Fitting a nanobody to a DUF1810 protein from Flavobacterium

A surface that mixes oily and polar groups asks a binder to cover the former without stranding the latter away from water. The target here, a DUF1810 domain-containing protein from Flavobacterium, presents such a site: phenylalanine, isoleucine and leucine lie among lysines and small polar residues, across helices and loops. The binder is a 113-residue nanobody. Every structure and effect described here is computed, not measured.

Target sequence: MHSNIALEKYLQAQENTYLQALSEIKAGKKQSHWIWFIFPTIASRFAPTEYNIKYALQSKQEAIDYLNHPILGQRLIEVTTELFKSPTTNIQDIFPKPDIKKIKACMTLFYKIAPEIDMFQKVIIKYFLAEFDQTTMQLVDNL

Starting nanobody: DVQLVESGGGLVQPGGSLRLSCAASESLASIDVMAWYRQGPGEQRELVAVITDEGRTGYADSVKGRFTISRDNAKNMVYLLMSNLRPEDTAVYYCNRLDDGPWGQGTQVTVSS

In silico complex, binder last:
């Protein structure tokens, strides 16, 4: 298996932060700055700031590779599952508003890529009342 | 585990209406999110409607404006009022809690001219 160099940045960013992000989600409130590389989004979905550019998935295939990655994919499913398990149904209790948009976009992206993995849709259903991020849908279809 | 029993299905003509019921074996007040799903022949089970414990609702695009989900926590019931039914609404309908639980047997809805 050939290592995907484009994904190494996520492993590096997560090395010292993944367990913190997971712990904050389990506790029901984001306290620190990790949204870009824990819940990545498709390129061009958000304004071209440094971290939005650095941690954007550049294509449908790169998102597939992320999800199939033995560490990154498992972490995404794990952290999404813990987000789903939160006792609140109001996503505003967990994330500040700018991050809420990134959660919706990330879950939409990975549902579009892997609809058989039900946890992405479950987060959309629970917190967004089954409303997907239409901009992400359009971008994935065009990239 | 919560036991869920669906009822109210049947044969209707296009444009008709049905009300589905879902009886829960324990208090719905302890269940954050209830949903209706459906599964057509040879298809995957798909979400139809969702309702939170706070009463917020959401719908699949294919049923928006035609279906209404509601819950009655005092009676431990969830309902799906279906209006203006179409042949593509033909399916076995299931209610379930979103956060995991066993599936019931469902209730068959058949829409045919």
């Amino acid at each position: 298996m050939h290592s995907n160099i484009a994904l190494e940045k996520y492993l590096q960013a997560q090395e010292n932060t993944y367990l913190q992000a997971l712990s904050e989600i389990k506790a029901g409130k984001k306290q620190s700055h990790w949204i870009w590389f824990i819940f990545p989004t498709i390129a061009s979905r958000f304004a071209p700031t440094e971290y939005n550019i650095k941690y954007a998935l550049q294509s449908k295939q790169e998102a597939i590779d992320y999800l199939n990655h033995p560490i990154l994919g498992q972490r995404l499913i794990e952290v999404t599952t813990e987000l789903f398990k939160s006792p609140t149904t109001n996503i505003q209790d967990i994330f500040p508003k700018p991050d809420i948009k990134k959660i919706k976009a990330c879950m939409t992206l990975f549902y579009k890529i892997a609809p058989e993995i039900d946890m992405f849709q479950k987060v959309i259903i629970k917190y967004f009342l089954a409303e997907f991020d239409q901009t992400t849908m359009q971008l994935v279809d065009n990239l | 585990d919560v036991q869920l029993v669906e009822s109210g299905g049947g044969l209707v003509q296009p444009g008709g209406s049905l009300r589905l019921s879902c009886a829960a074996s324990e208090s719905l007040a302890s269940i954050d999110v209830m949903a209706w799903y459906r599964q057509g022949p040879g298809e995957q089970r798909e979400l139809v409607a969702v309702i939170t414990d706070e009463g917020r609702t959401g719908y699949a695009d294919s049923v928006k404006g035609r279906f209404t989900i509601s819950r009655d926590n005092a009676k431990n019931m969830v309902y799906l009022l279906m209006s203006n039914l179409r042949p593509e609404d033909t399916a076995v309908y299931y209610c379930n809690r979103l956060d995991d639980g066993p599936w019931g047997q469902g209730t068959q809805v058949t829409v045919s001219s």

Residues are numbered sequentially along each chain, not by an antibody convention. At the start, the binder's L98 (CDR3) rests against the target's F84, K122, I125 and K126, with its neighbor D99 also on F84. The binder's framework L47 and CDR2 V50 meet target I125, and V50 reaches L129 too. Binder D32 (CDR1) and T52 (CDR2) touch target T89, while binder R56 (CDR2) hydrogen-bonds to the T89 backbone and lies against L129.

All mutations are in the nanobody. Each candidate is built from, and compared with, the baseline, meaning the best design so far.

Candidate 1. G58→P, in CDR2, is predicted to be very harmful. The glycine only grazes target L129, yet with proline the complex cannot be modelled with confidence. Proline adds bulk and restricts the backbone, and either could disturb a position so near the target. The baseline stays.

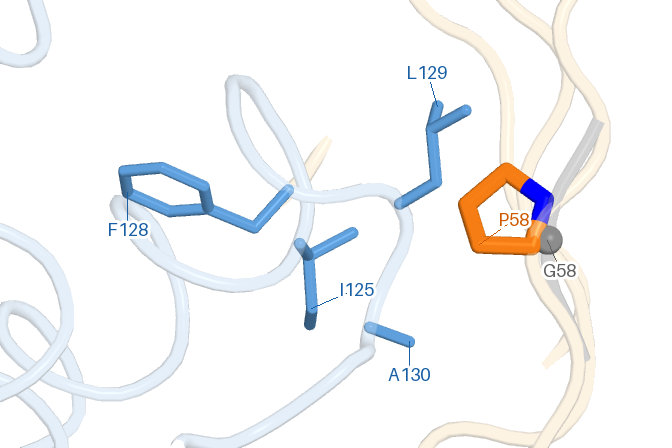
G58→P laid onto the earlier design's pose near target I125, F128, L129 and A130, with the old side chain gray, the new one orange and target residues blue. The close-ups each come from a single predicted structure, whose polar contacts are dashed; the discussion ignores those that don't recur across predictions.

Candidate 2. D100→G, in CDR3, is predicted to be helpful and enters the baseline. Neither residue holds a steady contact with the target, and binder L98 actually loses touch with target K122, so the contacts do not explain the gain. Removing a charge or freeing the loop might contribute.

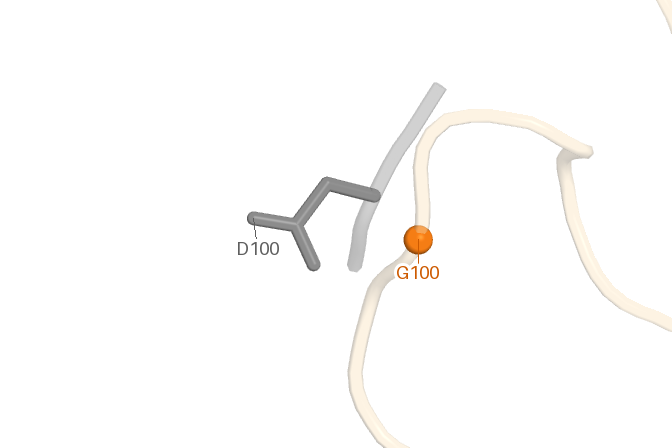
D100→G, with no target residue close enough to be drawn.

Candidate 3. Together, the CDR2 mutations V50→L, E54→N and T57→L are predicted to do great harm. In the baseline, V50 sits on target I125 and L129, E54 hydrogen-bonds to target N90, and T57 brushes L129. The candidate has no reliable placement and is dropped. The larger leucines may crowd the hydrophobic patch, or the shorter asparagine may miss N90, but these effects cannot be separated.

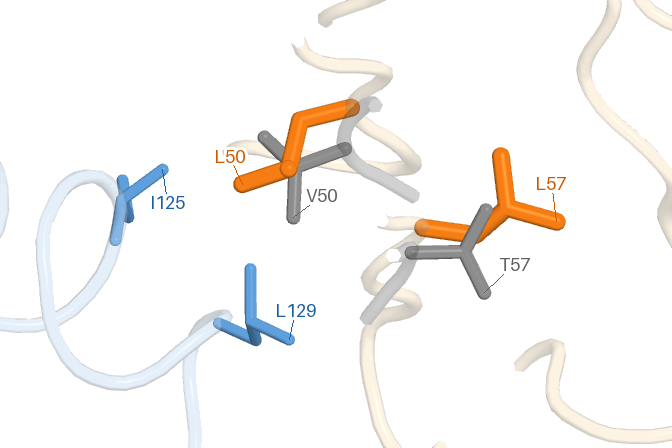
V50→L and T57→L beside target I125 and L129.

Candidate 4. I31→V, in CDR1, is predicted to be harmless, leaving the design about level with the baseline. Neither side chain steadily engages the target, which may be why trimming one carbon matters little. Binder E54 and R56 lose their hydrogen bonds to target N90, apparently at little cost. The baseline keeps I31.

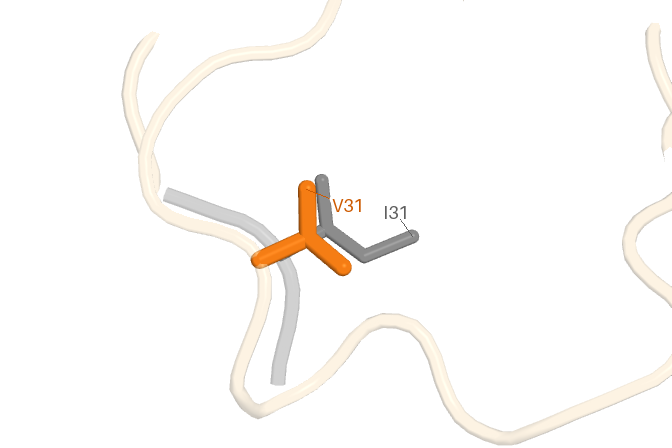
I31→V, with no target residue near enough to appear.

Candidate 5. For G58→L, the prediction is severe harm, and the mutation is discarded. Glycine's light touch on target L129 gives way to a complex with no dependable arrangement. Leucine restricts the backbone far less than proline does, so their shared result suggests a lack of room, or a backbone shape that only glycine adopts easily.

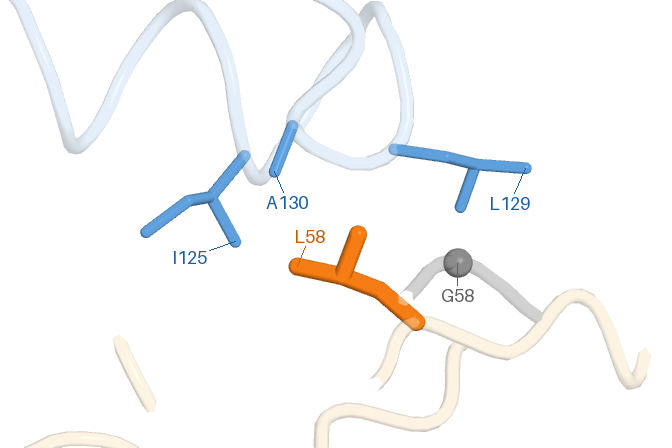
G58→L near target I125, L129 and A130.

Candidate 6. D99→Y, in CDR3, is predicted to be strongly harmful. The aspartate lies against target F84, and although pairing that ring with another seems chemically reasonable, the tyrosine variant finds no convincing binding position. The ring may be too large, or the negative charge may matter near target K122 and K126. The baseline stands.

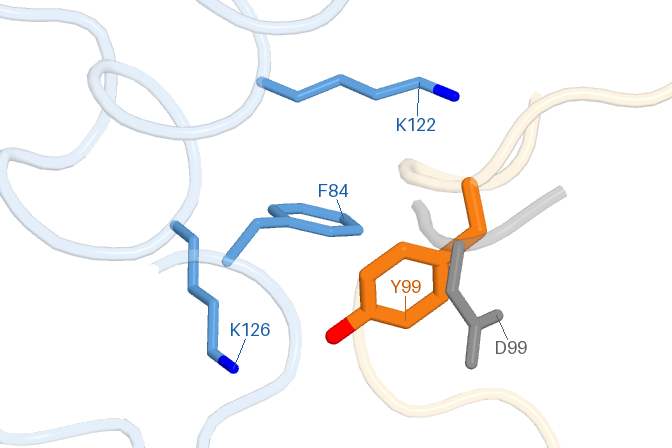
D99→Y with target F84, K122 and K126.

Candidate 7. Combining Y59→F in CDR2 with L98→P in CDR3 is predicted to be very harmful, so neither is kept. Y59 skims target L129 and A130, whereas phenylalanine skims only L129. L98 spans target F84, I125 and K126, whereas proline retains only F84. Binder L47 gains contact with target A130, but binder E54 and R56 let go of N90. Reduced hydrophobic coverage at 98 is a plausible cause, though it is not isolated.

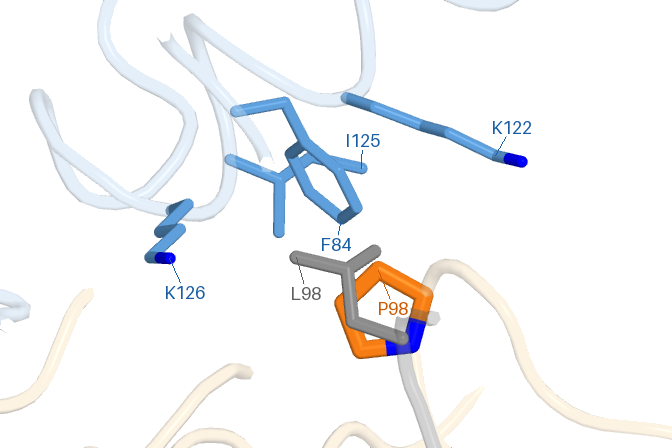
L98→P facing target F84, K122, I125 and K126.

Candidate 8. A large harmful effect is predicted for R56→L. The baseline arginine hydrogen-bonds to target N90 and the T89 backbone while lying along L129, and without it the binder's placement becomes uncertain. Leucine could supply an oily contact, but it has neither the reach nor the side-chain donors, which probably explains the loss. R56 stays.

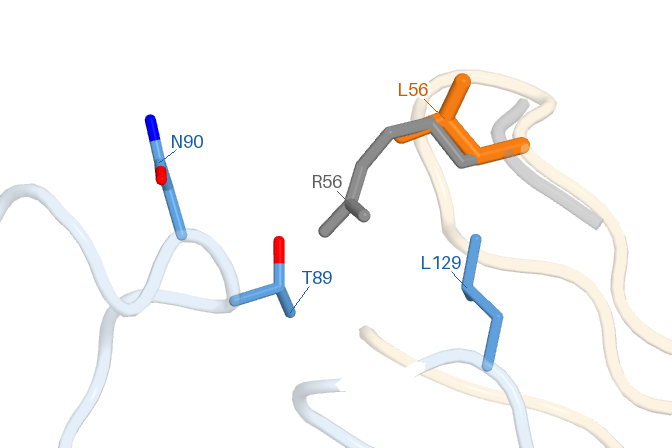
R56→L beside target T89, N90 and L129.

Candidate 9. M34→V in CDR1, E54→Q in CDR2 and D99→E in CDR3 are jointly predicted to be helpful, and all three join the baseline. Position 34 has no steady target contact before or after. Q54 gives up glutamate's hydrogen bond to target N90 and just brushes T89, while E99 preserves both the negative charge and the contact with target F84. The unchanged binder D53 gains a hydrogen bond to T89. That bond may contribute, but no single mutation can be credited.

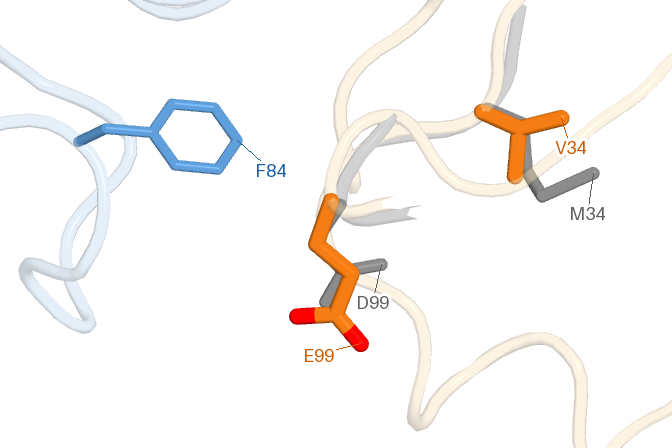
D99→E and M34→V, with target F84.

Candidate 10. The set D53→E, Y59→K and L98→W is predicted to be severely harmful and is left behind. In the current baseline, D53 hydrogen-bonds to target T89, Y59 grazes L129 and A130, and L98 contacts F84, K122, I125 and K126. The candidate yields no trustworthy complex. Tryptophan may overfill the space that leucine occupies, although a longer acid at 53 or a new charge at 59 could also be responsible.

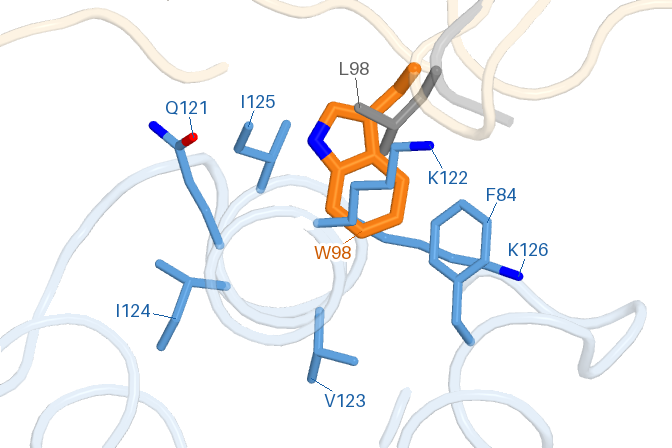
L98→W laid onto the earlier design's pose, among target F84, Q121, K122, V123, I124, I125 and K126.

Candidate 11. Pairing D32→L with T52→D is predicted to be helpful, and the pair is carried into the baseline. D32 touches target T89 and forms a salt bridge with K126; leucine gives up the bridge, keeps T89 and adds P87. Position 52 stays against T89, and binder Q54 gains a hydrogen bond to that threonine. Covering proline's nonpolar ring may be worth more than an exposed ion pair, but the benefit could also come from D52.

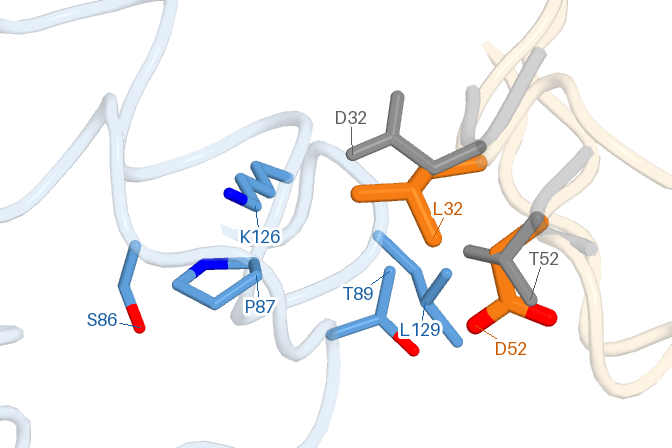
D32→L and T52→D near target S86, P87, T89, K126 and L129.

Candidate 12. L32→Y with R56→H is predicted to be highly harmful. Tyrosine leaves target P87, keeps T89, and reaches K126, hydrogen-bonding to its backbone. Histidine retains arginine's contact with target L129 but not its bonds to T89 and N90. Binder V50 picks up target A130 and binder D52 picks up L129, while binder D53 and Q54 lose their bonds to T89, and E99 leaves F84. The new contacts seem a poor exchange for the polar network around T89. The baseline is unchanged.

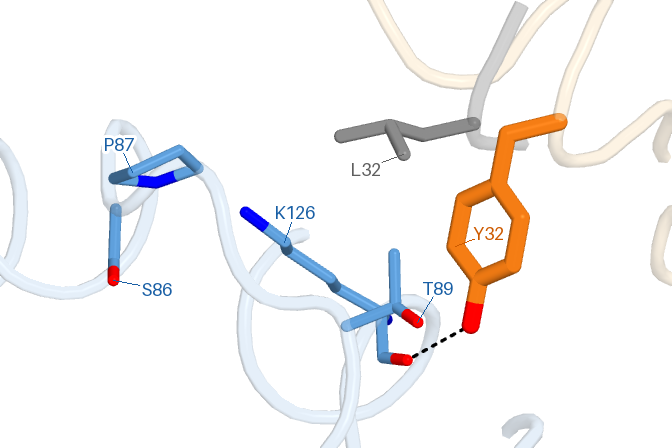
L32→Y with target S86, P87, T89 and K126.

Candidate 13. Substantial harm is predicted for Y59→I plus L98→Y, and the baseline holds. Isoleucine loses Y59's faint contact with target L129 and A130. Y98 still meets target F84 and K126, even hydrogen-bonding to the lysine, but it leaves I125. Binder D52 gains target L129, and binder L32 slips off P87. As with proline at 98, uncovering I125 may be costly. However, every change at 98 comes with one at 59, so the cause remains open.

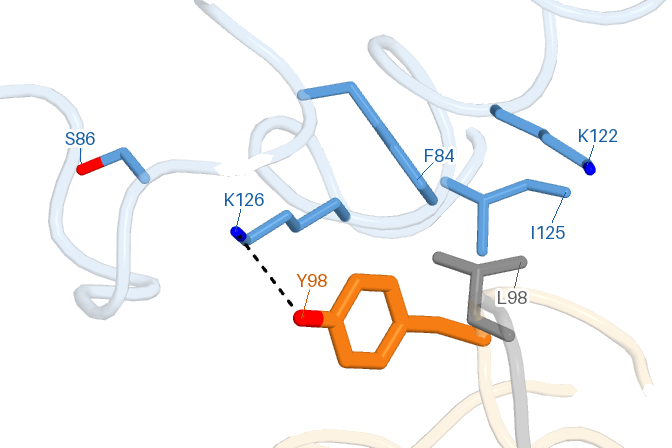
L98→Y near target F84, S86, K122, I125 and K126.

Candidate 14. R56→K and G58→N together are predicted to be very harmful and are not adopted. Lysine keeps the positive charge, but it loses arginine's bonds to target T89 and N90 and scarcely reaches L129. N58 goes beyond glycine's light touch, resting on L129 and hydrogen-bonding to its backbone. Binder V33, D52 and L98 gain target K126, L129 and K122, respectively, while binder V50 loses I125. Charge alone may not replace arginine's branched hydrogen-bonding tip, though N58 could equally be shifting the fit.

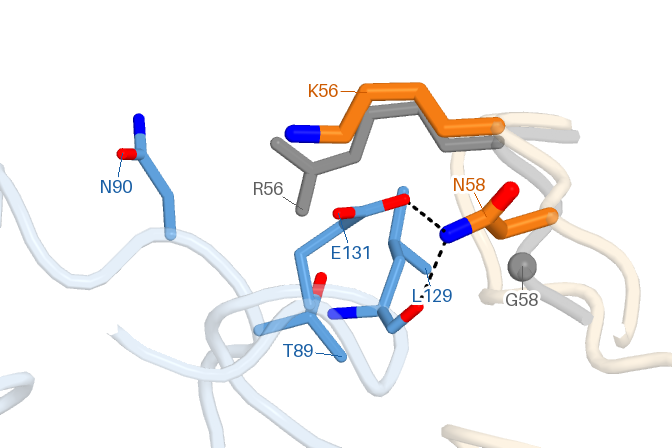
R56→K and G58→N beside target T89, N90, L129 and E131.

Candidate 15. The CDR2 combination D53→L, Q54→S and T57→P is predicted to be markedly harmful and is set aside. In the baseline, D53 hydrogen-bonds to target T89, and Q54 to T89 and N90. Neither replacement keeps a steady target contact, while P57 grazes L129 just as threonine does. Leucine's side chain cannot hydrogen-bond and serine's is probably too short, although proline may also distort the loop.

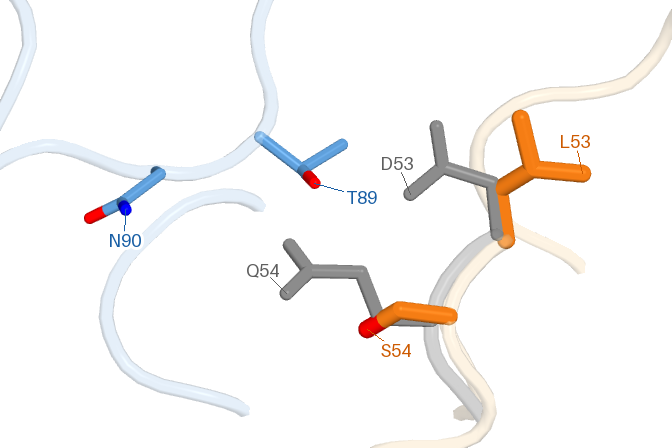
Q54→S and D53→L near target T89 and N90.

The best design overall is candidate 11, which carries D32→L, M34→V, T52→D, E54→Q, D99→E and D100→G. It is predicted to be far better than the starting nanobody, and its interface is modelled with confidence.

Final nanobody: DVQLVESGGGLVQPGGSLRLSCAASESLASILVVAWYRQGPGEQRELVAVIDDQGRTGYADSVKGRFTISRDNAKNMVYLLMSNLRPEDTAVYYCNRLEGGPWGQGTQVTVSS

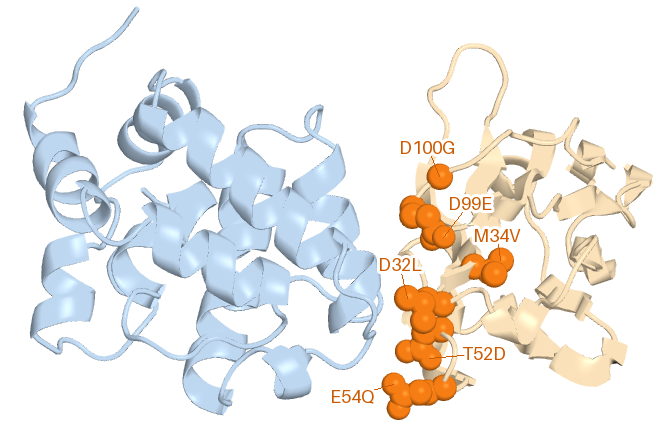
The whole final complex, with the target pale blue, the binder pale orange and side chains that differ from the start as orange spheres.

Against this target, the predictions favor medium-sized aliphatic side chains over the hydrophobic surface: binder L98 on target F84, I125 and K126, L47 on I125, V50 on I125 and L129, and L32 on P87 and T89. They also favor polar CDR2 residues around the target's T89–N90 loop. There, binder R56 bonds to the T89 backbone and N90 while covering L129, D53 and Q54 add hydrogen bonds, and D52 rests against T89. In CDR3, an acid at 99 beside target F84 and a glycine at 100 are preferred.

The predictions argue against replacing binder R56 or G58, or putting tyrosine at 99, each of which fares badly as a single mutation. With less certainty, because they appear only in combinations, they also disfavor rings at 32 or 98, changes to V50 or Y59, and replacements at 53 and 54 that cannot reach or bond to the loop. A new hydrogen bond is no assurance of better predicted binding when the established contacts around T89 or I125 are lost.